# Binding an SRPBCC family protein with a helical minibinder

The binder covers a surface of helices, loops and a short stretch of strand on its target, a bacterial SRPBCC family protein. Prolines, alanines and aromatic rings lie there among charged side chains and exposed backbone.

Target sequence: MIHVDYSTIIPAPIASVWSIVADFNGLPNWHPAATESYIEDGKHNGEVGCIRNFALSDGSGRVRETLLAISQIDHSLTYDMLDAPLPFIDYVAIMSFQAITDRDETFARWVADFKAGDGRDDHWQAFVRDEVFAGGFKALEKAIRS

Starting binder, 80 residues: SEEEIEEEIEELLEEKLEFALKGFARSEDMLENFLKFFEGLEKTVKIRIKRKPERAKLYLNAFKKVKKKGYKEFEEIQKQ

Computed backbone of the complex, before any changes:
Amino acid sequence: MIHVDYSTIIPAPIASVWSIVADFNGLPNWHPAATESYIEDGKHNGEVGCIRNFALSDGSGRVRETLLAISQIDHSLTYDMLDAPLPFIDYVAIMSFQAITDRDETFARWVADFKAGDGRDDHWQAFVRDEVFAGGFKALEKAIRS
Amino acid sequence: SEEEIEEEIEELLEEKLEFALKGFARSEDMLENFLKFFEGLEKTVKIRIKRKPERAKLYLNAFKKVKKKGYKEFEEIQKQ
């Protein structure tokens, strides 16, 4: 079982951060791994149970992820991974945000639990931590300003 | 300034390119994946323009710069 728990401070108000992240289908607007996305079966974007289907930037294929939970009050969302060109099994992740009120900044945290079907646990732990979570939050900061 | 905004857009698109280039080096279908990357990047730019049409020129300029950089870097990978 692989566990990733990454956190950082985004120098932006939580309303700015959450307005981008809460748009479940809007992943390509900020995350480096995604270039195009749609919600499957005509469901509403952000509806619990909706599935985002997005193209990976490296052209290796598409990823399908279900929105399992979202809270506008707690500024959190939970998703799984139904299908991907990645050897991940039982992948579940939570993204959460908390206001740092004395500086009008945001504490951001991204947690995932999964298995690697190819047994390359250290490789995939580092990939998710560094390329997906850290790289994603770095890009989110830039997306807020652009 | 518009120059600062264009630079932030360019950097955002370059992060997508950097992510893609790491994957291309491990692919048997490097050319196909490279072409798919720019199809996807163009869609990203179109979404941004739809949301902020007043910044369309900035997005298009940034896209042109990243596209030129991407072709140059892909040629260098092909030599390895």

All structures and changes in binding described here are predicted, not measured. Each design mutates the parent, the best binder so far, and is compared with it.

## 1. Glu8Ile and Glu15Asp

In the binder's first helix, Glu8 forms a salt bridge with target Arg145, while Glu15 pairs with target Lys142 and touches Pro32 and Ala139. What do Glu8Ile and Glu15Asp do?

The design is a far better predicted binder and becomes the parent. Ile8 rests against target Lys142 and Arg145, plausibly favoring their hydrocarbon stems. The shorter Asp15 keeps the Pro32 contact and Lys142 bridge, though binder Glu11 loses its own bridge to that lysine. Either mutation could supply the gain.

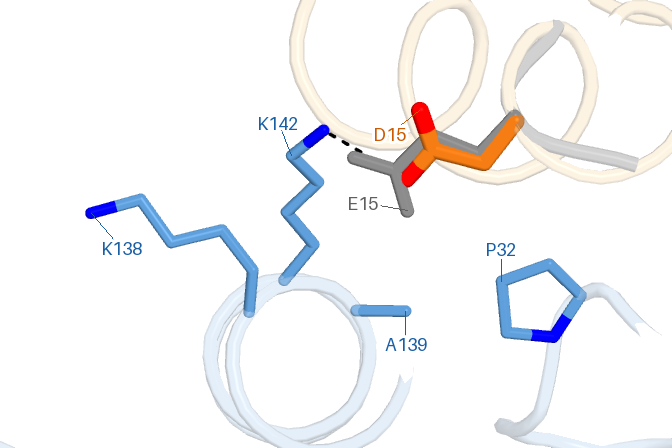
Glu15Asp, with the old side chain gray, the new one orange, and target Pro32, Lys138, Ala139 and Lys142 blue. In every panel, a dashed line is a polar contact in that particular model; only those that persist from model to model count as bonds in the text.

## 2. Leu12Glu and Arg55Asn

Binder Leu12 lies against target Ala139, Lys142 and Ala143, and Arg55, in a binder loop, hydrogen-bonds to the backbone of target Ser146. How do Leu12Glu and Arg55Asn fare?

The ranking is about the same, so the parent stays. Glu12 leaves Ala139 but hydrogen-bonds to Ser146, which Asn55 hardly reaches. Gains and losses may cancel.

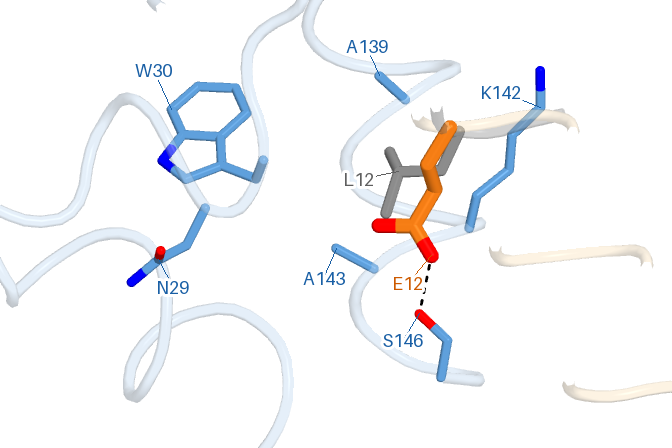
Leu12Glu beside target Ala139, Lys142, Ala143 and Ser146.

## 3. Phe24Ile

Phe24, in the binder's first helix, leans on Asp58 in a target loop. What follows from Phe24Ile?

This design ranks better, and Ile24 is carried forward. It touches the same aspartate, so the contacts alone do not explain the improvement.

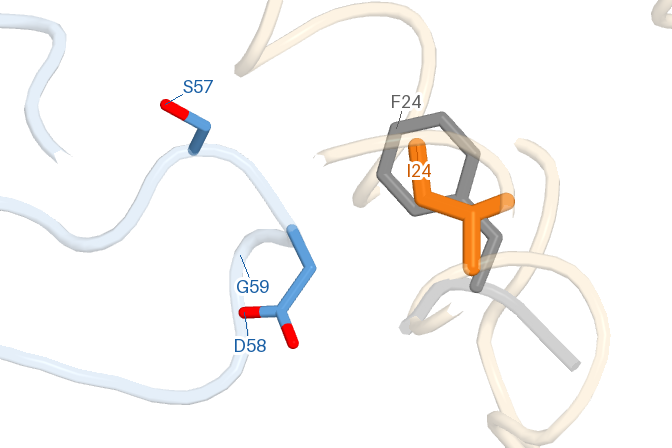
Phe24Ile next to target Ser57, Asp58 and Gly59.

## 4. Lys16Arg

Binder Lys16 lies along target Pro32 and hydrogen-bonds to the backbone of Pro28, His31 and Ala34. What happens with Lys16Arg, which keeps the charge?

The result is a far poorer predicted binder and is set aside. Arg16 keeps those partners, but binder Leu12, Asp15 and Phe19 lose contact with target Ala139, Pro32 and Phe127, respectively. Arginine's broad tip probably displaces its neighbors where lysine's compact one fits.

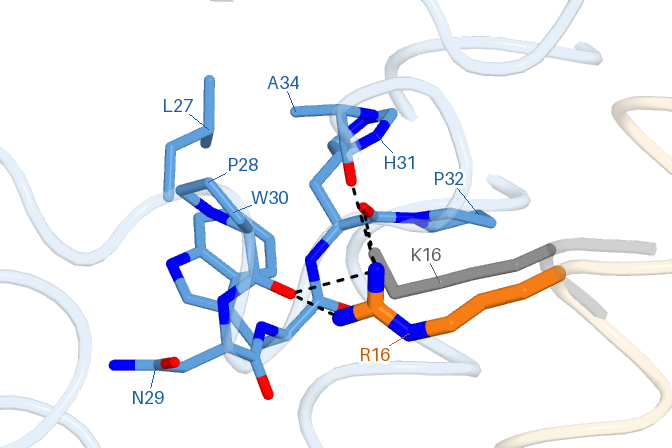
Lys16Arg among target Pro28, His31, Pro32 and Ala34.

## 5. Ile47Asn and Arg51Lys

On the binder's second helix, Ile47 grazes target Asn29 and Arg51 forms a salt bridge with target Asp23. Where do Ile47Asn and Arg51Lys place the design?

It ranks better and takes over as parent. Asn47 remains marginal and Lys51 keeps the bridge, while binder Arg48 now rests on Asn29 and gains hydrogen bonds to the backbone of target Ala143 and Ser146. The pair may act indirectly, by letting this neighbor settle.

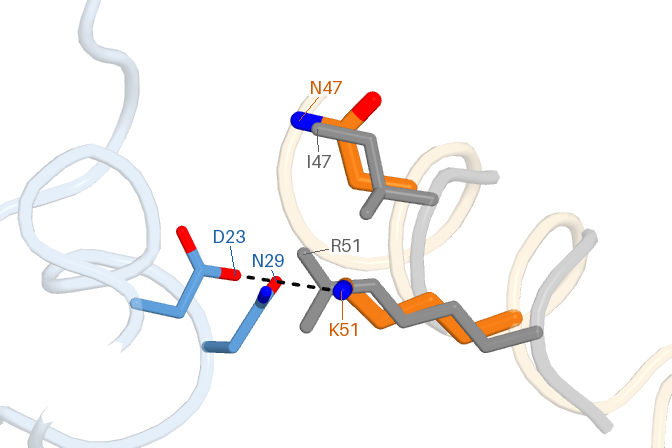
Ile47Asn and Arg51Lys with target Asp23 and Asn29.

## 6. Thr44Lys

Binder Thr44 hydrogen-bonds to the backbone of Thr35 in a target strand. What is the effect of Thr44Lys?

The design ranks far worse, and threonine stays. Lys44 bonds instead to target Asn29 and the Pro28 backbone, while binder Lys43 leaves target Glu36 and binder Arg48 stops resting on Asn29. The long side chain seems to sacrifice a useful hold on the strand.

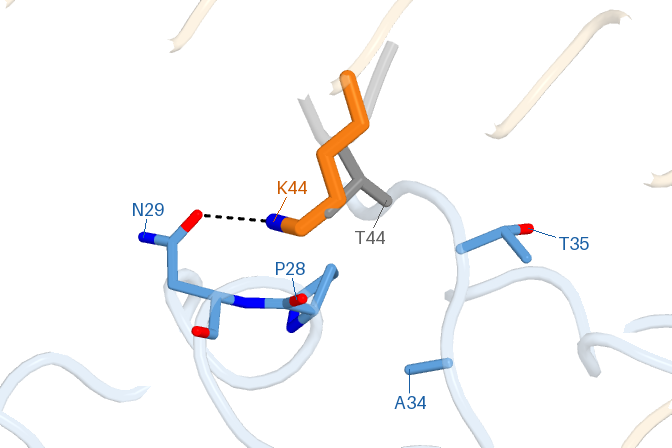
Thr44Lys near target Pro28, Asn29, Ala34 and Thr35.

## 7. Asn33Ala and Arg48Gln

In the binder's second helix, Asn33 touches target Gly59, and Arg48 hydrogen-bonds to target Asn29, Ala143 and Ser146. What comes of Asn33Ala with Arg48Gln?

Predicted binding is about level, and the parent is retained. Ala33 only brushes the target, and Gln48 holds just Asn29. Arginine's wider network may be dispensable, unless the alanine compensates.

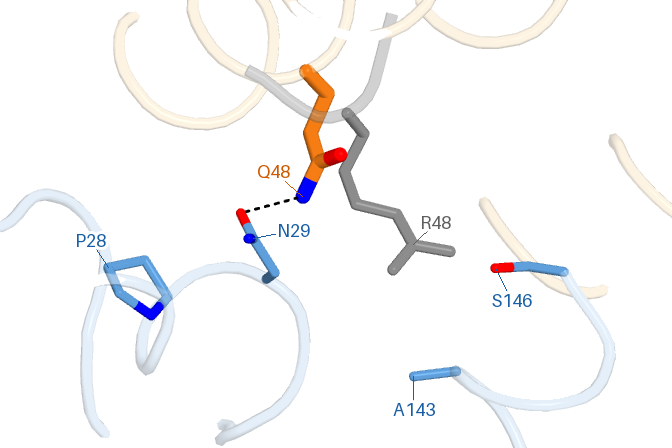
Arg48Gln with target Pro28, Asn29, Ala143 and Ser146.

## 8. Asn33Glu and Lys36Ala

Binder Asn33 meets target Gly59, which binder Lys36 only skims. How does a design with Asn33Glu and Lys36Ala compare?

It ranks far worse and is dropped. Glu33 still meets Gly59, Ala36 has no lasting contact, and binder Arg48 loses part of its network. Adding a negative charge and removing a positive one near target Asp58 may be unfavorable, though their effects cannot be separated.

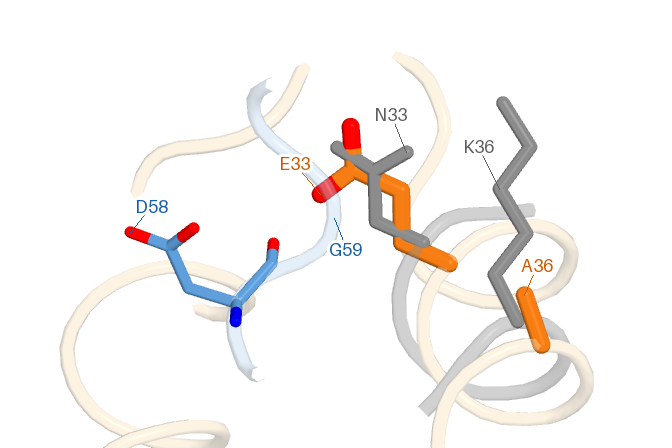
Asn33Glu and Lys36Ala by target Asp58 and Gly59.

## 9. Lys16Arg and Phe19Gln

Binder Lys16 bonds to the target backbone around Pro32, and binder Phe19 covers target Pro32, Ala33 and Phe127. What if Lys16Arg comes with Phe19Gln?

This is a far poorer predicted binder, and neither mutation is kept. Its placement is too uncertain to give contacts. Lys16Arg was costly alone, so the price of replacing the nonpolar ring remains unknown.

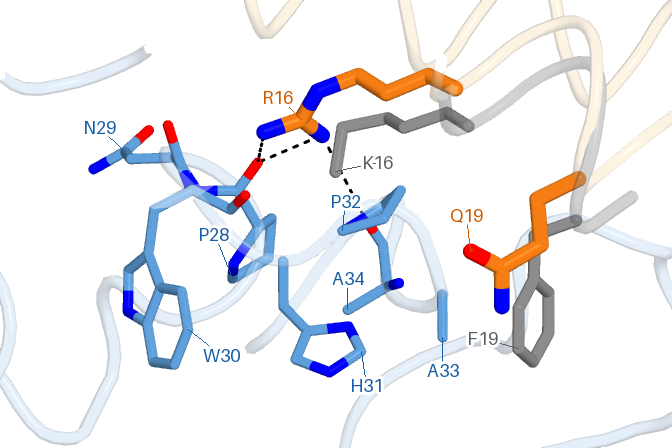
Lys16Arg and Phe19Gln with the target segment from Pro28 to Ala34.

## 10. Ile8His and Gly40Leu

Binder Ile8 lies on target Lys142 and Arg145, while binder Gly40 scarcely reaches target Thr35. What do Ile8His and Gly40Leu bring?

The ranking is far worse, so the parent stands. His8 trades Lys142 for target Ser146, and Leu40 meets target Thr35 and Glu36 as binder Phe37 leaves Thr35. Poorer nonpolar cover of Lys142, crowding at the strand, or both could be responsible.

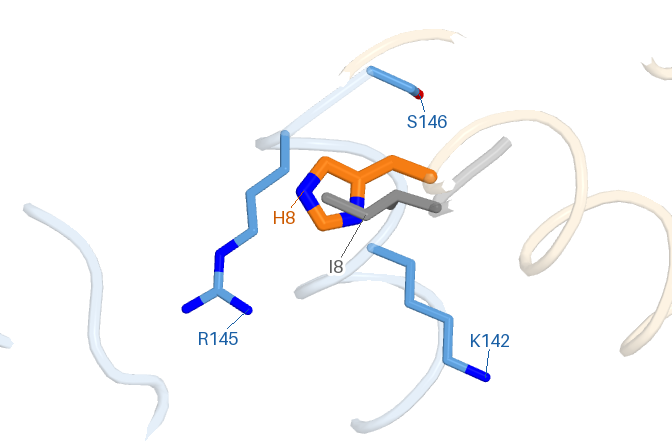
Ile8His beside target Lys142, Arg145 and Ser146.

## 11. Asn33Lys and Gly40Leu

Binder Asn33 contacts target Gly59, and binder Gly40 sits at the fringe of target Thr35. How does Asn33Lys combine with Gly40Leu?

The design roughly ties with the parent and does not replace it. Lys33 keeps the Gly59 contact, Leu40 lies on target Thr35 and Glu36, and binder Arg48 loses some backbone bonds. Positive charge near target Asp58 might offset a cost elsewhere.

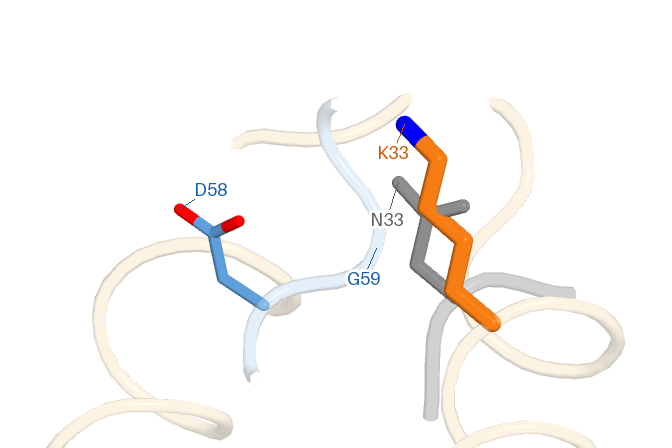
Asn33Lys near target Asp58 and Gly59.

## 12. Lys22Glu and Asn33Ala

Binder Lys22 forms a salt bridge with Glu131 in a target helix, and binder Asn33 touches target Gly59. What results from Lys22Glu and Asn33Ala?

They give a far poorer predicted binder, which is discarded. Glu22 finds no stable partner, and Ala33 just grazes target Asp58. Since Asn33Ala was tolerated in design 7, the likelier cause is the charge reversal, which can turn attraction into repulsion.

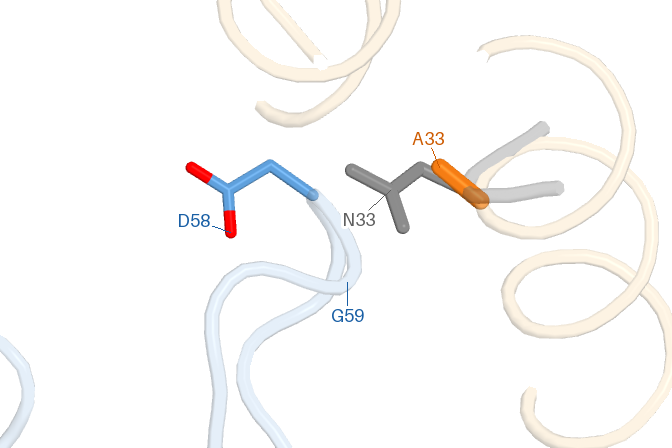
Asn33Ala alongside target Asp58 and Gly59.

## 13. Phe19Ile and Ala20Arg

Binder Phe19 rests on target Pro32, Ala33 and Phe127, and its neighbor Ala20 on target Ser57. How do Phe19Ile and Ala20Arg rank?

They rank far worse and are not kept. No reliable binding arrangement emerges. Isoleucine may cover the nonpolar patch poorly, or arginine may not fit in alanine's space.

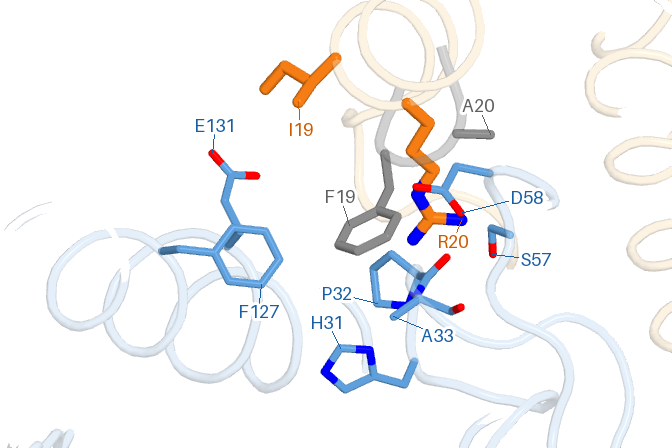
Phe19Ile and Ala20Arg laid onto the parent's pose, near target Pro32, Ala33, Ser57 and Phe127.

## 14. Asp15Glu

Binder Asp15 touches target Pro32 and pairs with target Lys142. What happens when Asp15Glu restores the starting residue?

The design ranks worse, so aspartate stays. Glu15 keeps the bridge and adds packing against target Ala139 and Lys142, so more contact need not help. The shorter acid may form its bridge with less loss of flexibility, and probably contributed to the gain in design 1.

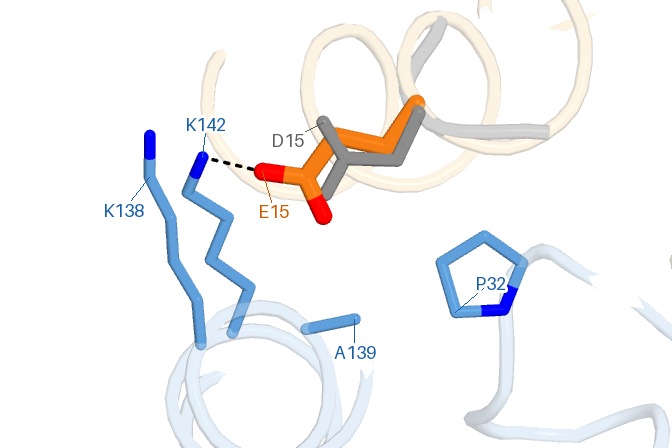
Asp15Glu among target Pro32, Lys138, Ala139 and Lys142.

## 15. Gly40Leu

Binder Gly40 makes only glancing contact with target Thr35. What does Gly40Leu do alone?

It makes a poorer predicted binder, and glycine remains. Leu40 reaches target Thr35 and Glu36, but binder Ile9 leaves target Ser146, and binder Arg48 loses its backbone bonds to target Ala143 and Ser146. The bulk may shift the binder, a cost that Asn33Lys apparently offset in design 11.

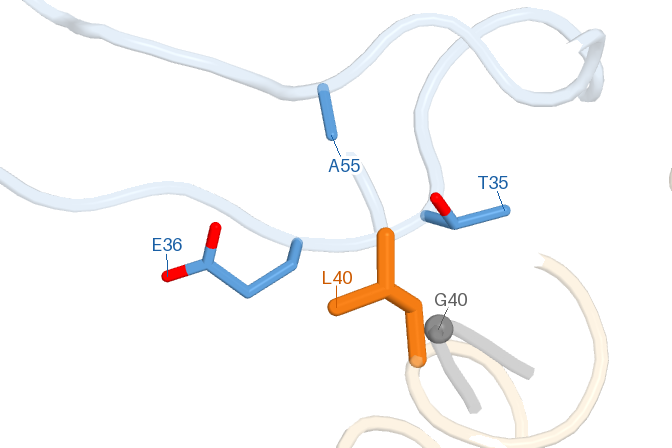
Gly40Leu with target Thr35, Glu36 and Ala55.

## 16. Leu12Trp and Lys52Arg

Binder Leu12 sits against target Ala139, Lys142 and Ala143, while Lys52, in a binder loop, skims target Ser146. What about Leu12Trp with Lys52Arg?

The pair ranks worse and is left behind. Trp12 exchanges Ala139 for target Asn29, Arg52 stays peripheral, and binder Arg48 loses its bond to the Ser146 backbone. The large ring may disturb the fit, though it is not tested alone.

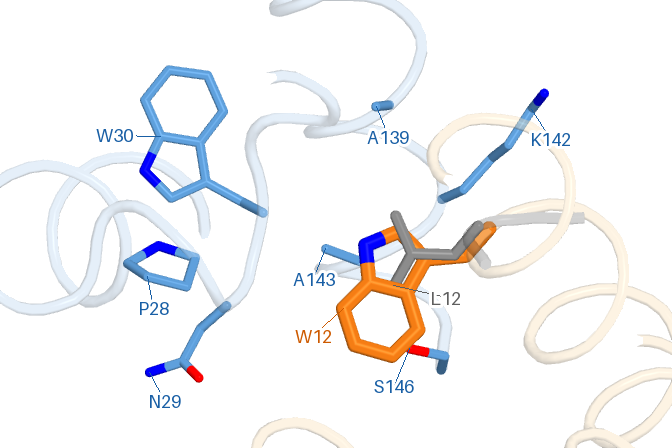
Leu12Trp amid target Asn29, Ala139, Lys142 and Ala143.

## What this target wants

The best overall is design 5, a far better predicted binder than the start. It carries Glu8Ile, Glu15Asp, Phe24Ile, Ile47Asn and Arg51Lys.

Final sequence: SEEEIEEIIEELLEDKLEFALKGIARSEDMLENFLKFFEGLEKTVKNRIKKKPERAKLYLNAFKKVKKKGYKEFEEIQKQ

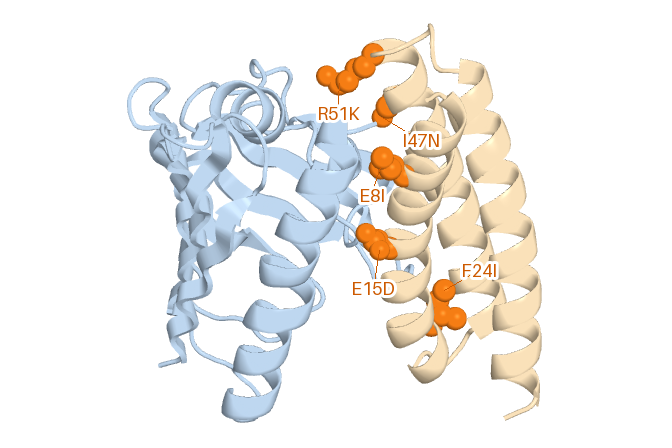
The final complex, with the target pale blue, the binder pale orange and the mutated side chains as orange spheres.

On the binder's first helix, the predictions favor a short acid at 15 for target Lys142, lysine at 16 for the backbone around target Pro32, and isoleucine over phenylalanine at 24. Paired mutations suggest, less firmly, medium-sized aliphatic residues at 8 and 12, an aromatic ring at 19, a small residue at 20, and a positive charge at 22 facing target Glu131.

On the second helix, they favor glycine at 40 and threonine at 44 against the target strand, and Asn47 together with Lys51, which pairs with target Asp23. They argue against arginine at 16, long side chains at 40 or 44, and probably added negative charge near target Asp58 or Glu131.